Client: The site sets acidic loops beside a sheet bearing tyrosine, histidine and aliphatic side chains, so a binder must meet both charged and greasy surface. The target is the cyclin-dependent kinases regulatory subunit from Eumetazoa: MPTTTMQRLIAYSDKYEDDHFEYRHVVLPTELVKQVPRLHLMTETEWRNLGVQQSPGWVHYMIHNPEPHILLFRRTKP

The starting minibinder has 88 residues: SEEEDRKIEEYMREFRRVLPERPPQKDVMKVIEELFELISKLSERAAKRFRAAIFNELFASQPGYDLLTIDKVINSAFKRALAERRAQ

Modelled complex:
């Protein structure tokens, strides 16, 4: 688990939505970037281990290669 | 509505036309603000859909801009548009 200081540096965007999904991007501090897998999308356990704190149901659905410290999440609307 | 969806697609086509030219970031931000001004006149739903479409396009096209600064511009334009509609 990252330290409390590192968790406080994680920034969460407002949610945005289309007709099918809610979306959010999460910005990691630079110190955590090397822990982000480059070759697969993270499971819930993996991104929780990075210190990301959000409700269940969010899926890491796409990698933004130029800035891998920006994690892209979506979930199906209720 | 189908009409709103058509206008959202029209404005997204305009945005997509601009990105491959890699204009200065300030010009992209200005285009985003101008398009939000137009789309917000349609409905709150249209503004929400447009915001998601812009974010999705920027993250997918990977244009090499400072997307955190652009994030602030998008959300500020969106919040301004909603505040204006609610005041009407």
């Amino acid at each position: 688990m990252p330290t409390t200081t590192m968790q406080r540096l994680i920034a969460y965007s407002d949610k945005y939505e289309d007709d099918h999904f809610e979306y959010r991007h999460v910005v990691l501090p630079t110190e955590l970037v090397k822990q982000v897998p480059r070759l697969h999308l993270m499971t819930e356990t993996e991104w929780r281990n990075l210190g990301v704190q959000q409700s269940p149901g969010w899926v890491h659905y796409m990698i933004h290669n130029p800035e891998p410290h920006i994690l892209l999440f979506r979930r199906t609307k209720p | 509505s189908e009409e709103e969806d058509r206008k959202i697609e029209e404005y997204m086509r305009e945005f997509r036309r601009v990105l491959p030219e890699r204009p200065p970031q300030k010009d992209v931000m200005k285009v985003i603000e101008e398009l939000f001004e137009l789309i917000s006149k349609l409905s709150e739903r249209a503004a929400k859909r447009f915001r998601a479409a812009i974010f999705n396009e920027l993250f997918a096209s990977q244009p090499g801009y400072d997307l955190l600064t652009i994030d602030k511009v998008i959300n500020s334009a969106f919040k301004r548009a909603l505040a204006e509609r609610r005041a009407q």

Consultant: Every structure and change in binding here is computed, not measured. The binder's third helix runs from target E17 and D19 across the sheet to H64, and the following loop and fourth helix add further contacts. Each design is compared with the template, meaning the best so far.

Client: Give me a call on I54→Y/Q62→D: keep, cut, or indifferent?

Consultant: Cut; predicted binding worsens sharply. In the template, binder I54 on the third helix has no steady target contact, while loop residue Q62 rests against target H64 and P66. The variant has no reliable pose, and neither edit can be blamed alone.

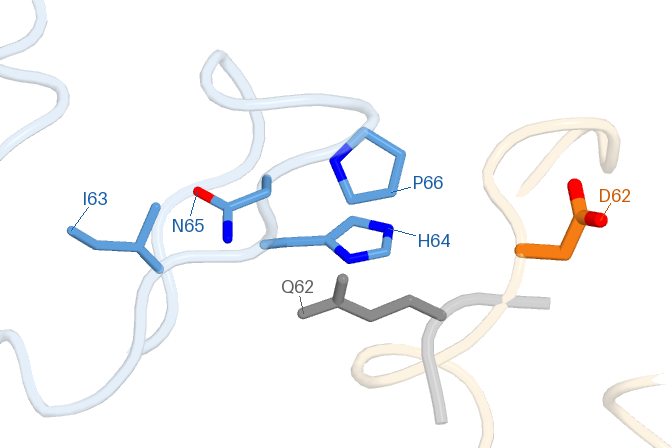
Q62→D near target I63, H64, N65 and P66, with the old side chain gray, the new one orange and target residues blue. The close-ups each come from a single predicted structure, whose polar contacts are dashed; the description keeps to bonds found in a majority of the models.

Client: Would A52→I disrupt binding?

Consultant: Yes, severely, the prediction says. Binder A52, on the third helix, sits against target E17. No dependable complex emerges with isoleucine, whose branched side chain may not fit.

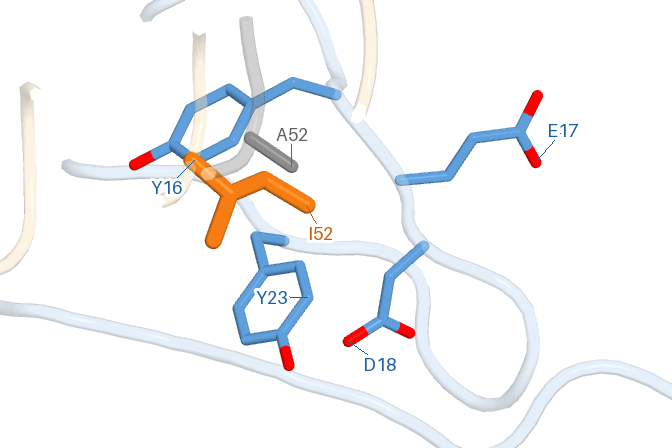
A52→I with target Y16, E17, D18 and Y23.

Client: Would F59→S/D71→N bind weaker than the template, or stronger?

Consultant: Much weaker, by prediction. Binder F59, on the third helix, nestles among target H25, H64, I70 and L72, while D71 on the fourth hydrogen-bonds to H25. Losing the ring could explain why the variant finds no convincing pose, but the edits aren't separated.

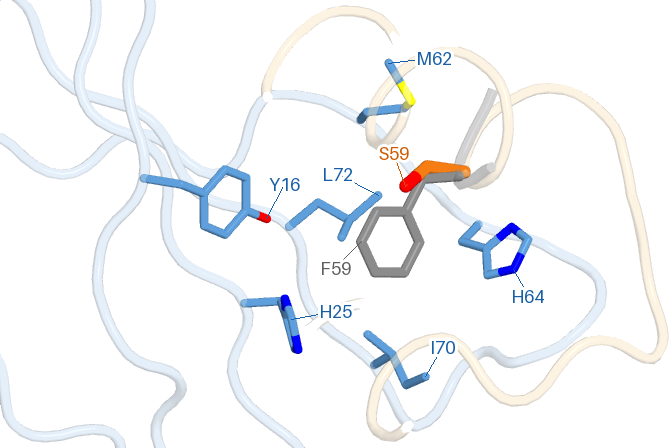
F59→S with target H25, H64, I70 and L72.

Client: Keep or cut A52→N?

Consultant: Cut; computed binding is far worse, with the pose unresolved. Polar asparagine fares like greasy isoleucine, suggesting that size is the trouble beside target E17.

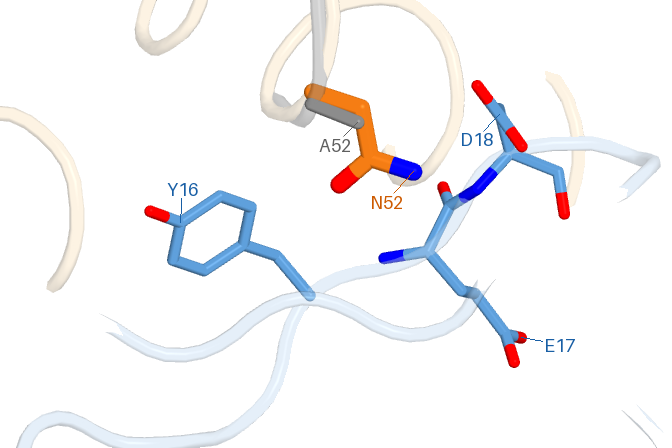
A52→N laid onto the template's pose, with target Y16, E17 and D18.

Client: Would F59→Q/Q62→Y disrupt binding?

Consultant: Yes, modelled binding is badly disrupted. A polar amide replaces the binder's ring near target I70 and L72, and a bulky ring replaces the amide near target P66. Either could hurt, and there is no trustworthy pose to inspect.

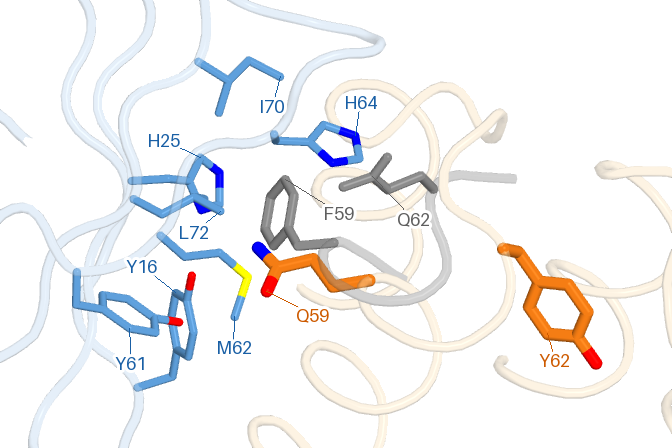
F59→Q/Q62→Y with target H25, Y61, H64, I70 and L72.

Client: Is F59→Y weaker or stronger?

Consultant: Much weaker is the prediction, with no assured placement. Tyrosine adds only a hydroxyl, so the patch around target I70 and L72 may lack room or a hydrogen-bond partner for it.

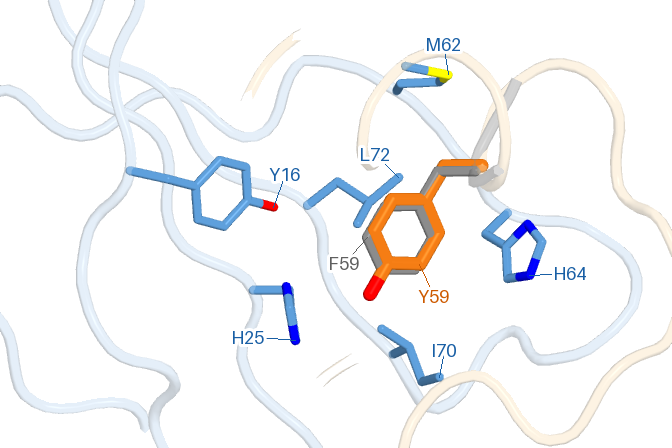
F59→Y with target H25, H64, I70 and L72.

Client: What's your call on K48→Y/R51→F?

Consultant: Cut; expected binding falls steeply. On the template's third helix, K48 forms a salt bridge with target E17, and R51 lies against target Y16 while hydrogen-bonding to the K15 backbone. The variant cannot be placed reliably, perhaps because it sheds positive charge beside an acidic loop.

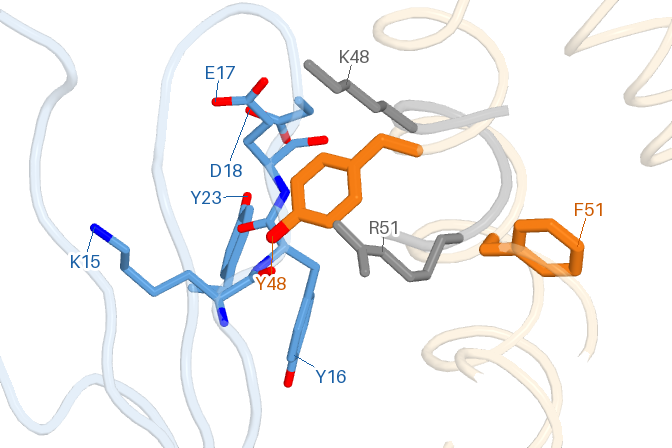
K48→Y/R51→F laid onto the template's pose, with target K15, Y16 and E17.

Client: Would P63→L disrupt binding?

Consultant: No, it greatly enhances predicted binding, and this becomes the template. Binder P63, in the loop, has no steady target contact, and leucine only grazes target P66. However, binder Q62 trades packing against target H64 for hydrogen bonds to N65, and binder A52 gains contact with target Y23. Removing proline may let the loop settle better.

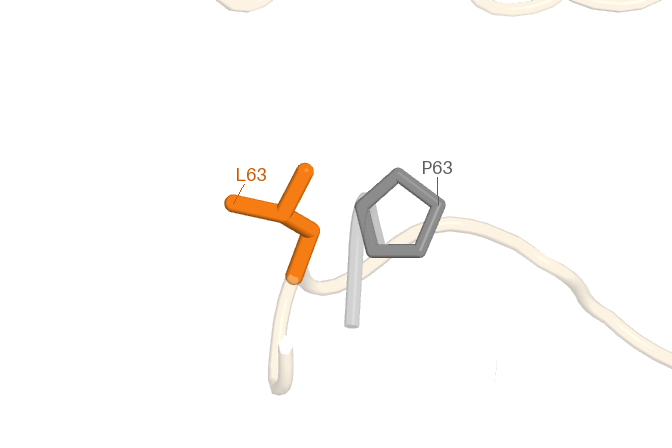
P63→L, with no target residue close enough to draw.

Client: Would R45→M bind weaker or stronger?

Consultant: Far weaker, as modelled. Binder R45, on the third helix, makes a salt bridge with target D19. Neutral methionine cannot, which plausibly explains why no credible pose remains.

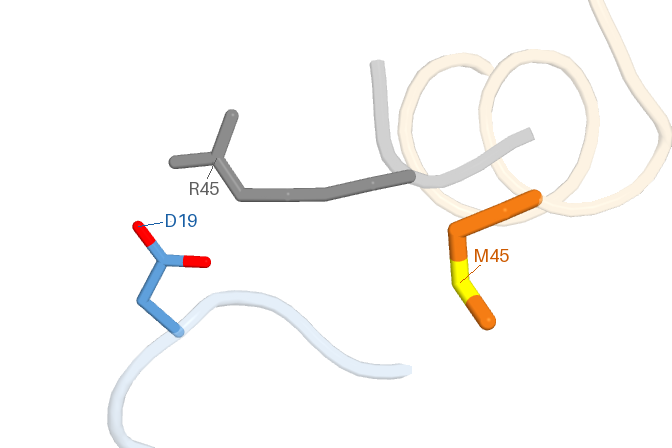
R45→M with target D19.

Client: Keep, cut, or indifferent on Y65→L?

Consultant: Cut; predicted binding worsens. Tyrosine and leucine at this binder loop position both just brush target E67, so the contacts don't explain it.

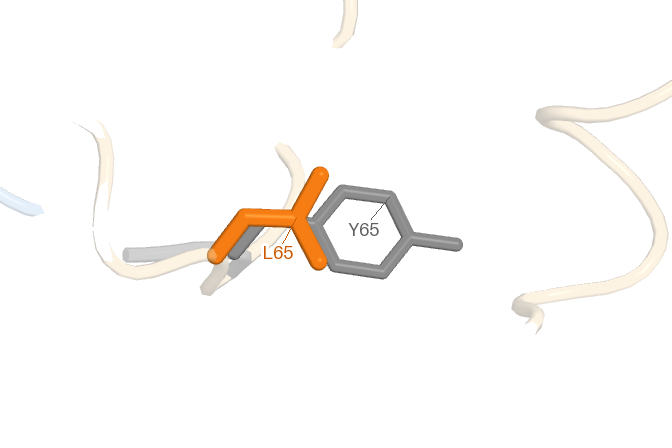
Y65→L, with no target residue close enough to draw.

Client: Would L63→Y disrupt binding?

Consultant: Yes, computed binding drops heavily. Either residue scarcely reaches target P66, but binder F59 loses its packing against target H25 and I70, and binder D71 its hydrogen bond to H25. The larger ring may shift the binder on the sheet, outweighing a new salt bridge from binder R49 to target D19.

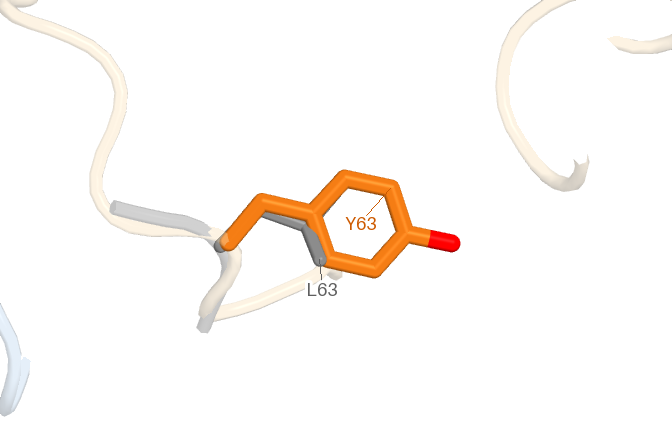
L63→Y, with no target residue close enough to draw.

Client: Is L67→M weaker than the template, or stronger?

Consultant: Stronger, by prediction, so it joins L63 in the template. This fourth-helix position keeps its backbone hydrogen bond to target E67 but stops packing against H64. Binder A60 gains contact with target M62, while binder Q62 loses a hydrogen bond to target N65 and binder L68 leaves target I70. Flexible methionine may ease the fit, though these mixed contacts give no clear reason.

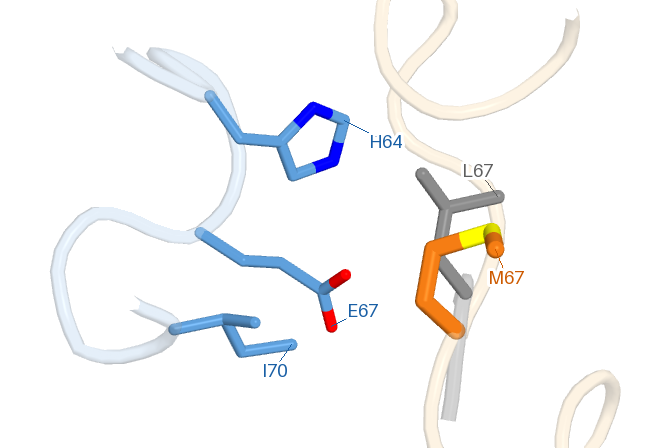
L67→M with target H64, E67 and I70.

Client: Give me a call on R49→K/D71→A.

Consultant: Keep; modelled binding improves, and both edits enter the template. On the third helix, R49 only skims target E17, whereas K49 forms a salt bridge with target D19. Binder A71 gives up the hydrogen bond to target H25, while binder K48 and M67 gain packing against target E17 and H64 respectively. Binder D5 also comes near the like-charged target D19. The new bridge or the removal of an acid could help, but neither edit is isolated.

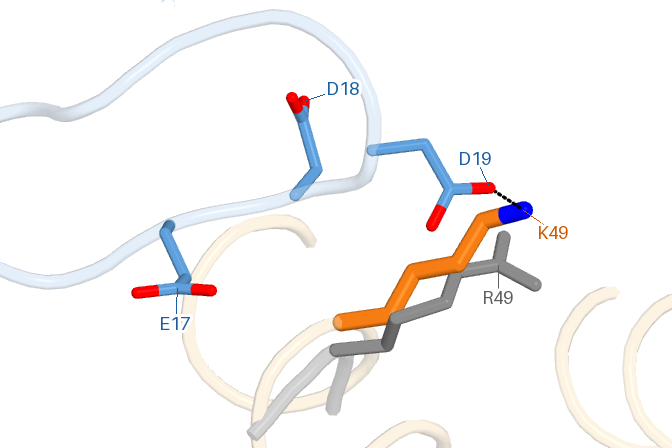
R49→K with target E17, D18 and D19.

Client: Would D66→L disrupt binding?

Consultant: Yes, the predicted loss is large. Binder loop residue D66 sits near target E67, so leucine removes an apparent repulsion, and binder K79 gains a salt bridge with target D14. Yet binder K48 and R51 lose their packing against target E17 and Y16. Aspartate may support the turn into the fourth helix; its own target contact doesn't explain the result.

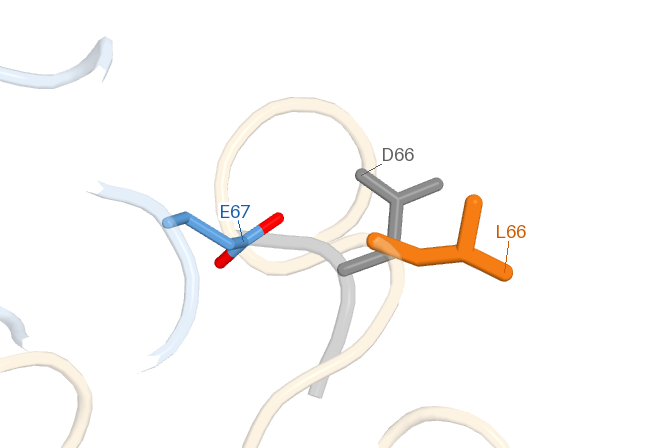
D66→L with target E67.

Client: Would R51→Q/G64→P bind weaker or stronger?

Consultant: Probably neither; the predictions are roughly equal, so the template stays. Glutamine lies against target Y16 as arginine does, and proline in the binder's loop, like glycine, hardly meets target P66. Binder K48 gains a salt bridge with target E17, and binder Q62 a hydrogen bond to target N65, without evident benefit.

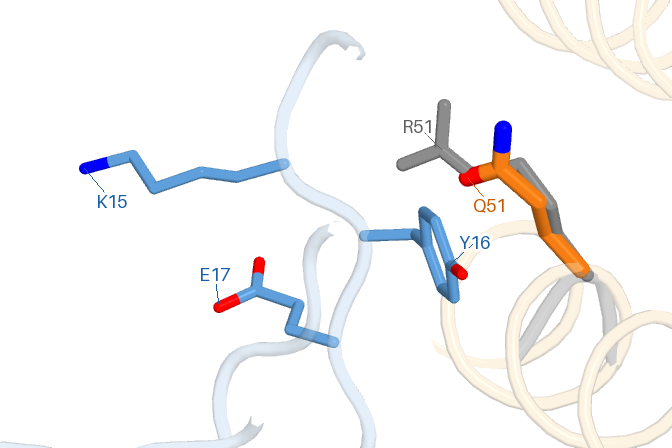
R51→Q with target K15, Y16 and E17.

Client: And G64→P alone: keep, cut, or indifferent?

Consultant: Indifferent; computed binding is flat and the template stands. Contact with target P66 stays marginal, and binder Q62 again gains the bond to target N65. This suggests R51→Q is also roughly neutral.

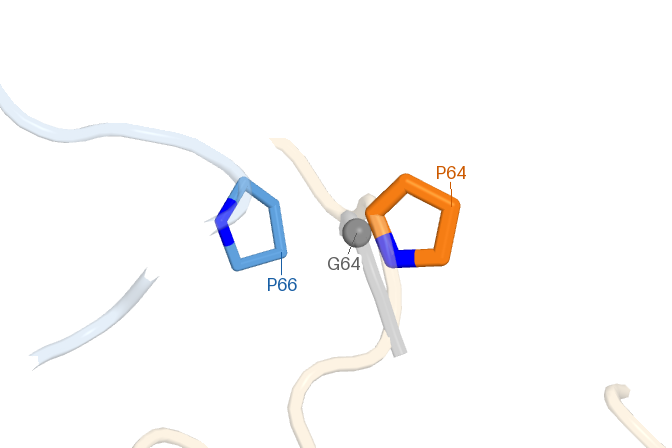
G64→P with target P66.

Client: Which design is best overall?

Consultant: The one carrying R49→K/P63→L/L67→M/D71→A, predicted to bind far better than the start, with a confidently modelled interface: SEEEDRKIEEYMREFRRVLPERPPQKDVMKVIEELFELISKLSERAAKKFRAAIFNELFASQLGYDMLTIAKVINSAFKRALAERRAQ

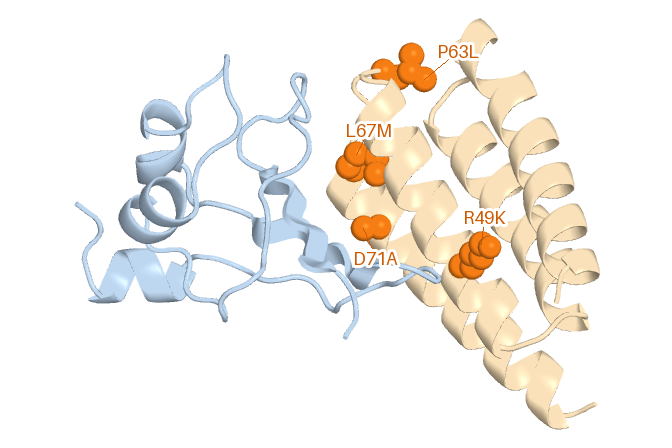
The final complex, with the target pale blue, the binder pale orange and side chains that differ from the start as orange spheres.

Client: So what does this target want from a binder?

Consultant: The predictions favor a hydrophobic centre: binder F59 against target H25, H64, I70 and L72, flanked by binder F55 on target Y16 and H25, binder M67 on target H64, and binder L68 on target V27 and I70. At the acidic loop they favor positive side chains, binder R45 and K49 facing target D19, with a small alanine at binder 52 beside target E17. In the binder's loop they favor leucine at 63, with Q62 hydrogen-bonding to the target backbone.

Binder 51 tolerates glutamine, 64 proline and 71 alanine, at least in the combinations seen. The predictions argue against enlarging 52, adding polarity at 59, neutralizing 45, placing tyrosine at 63, or swapping Y65 or D66 for leucine, however little those loop residues seem to touch the target.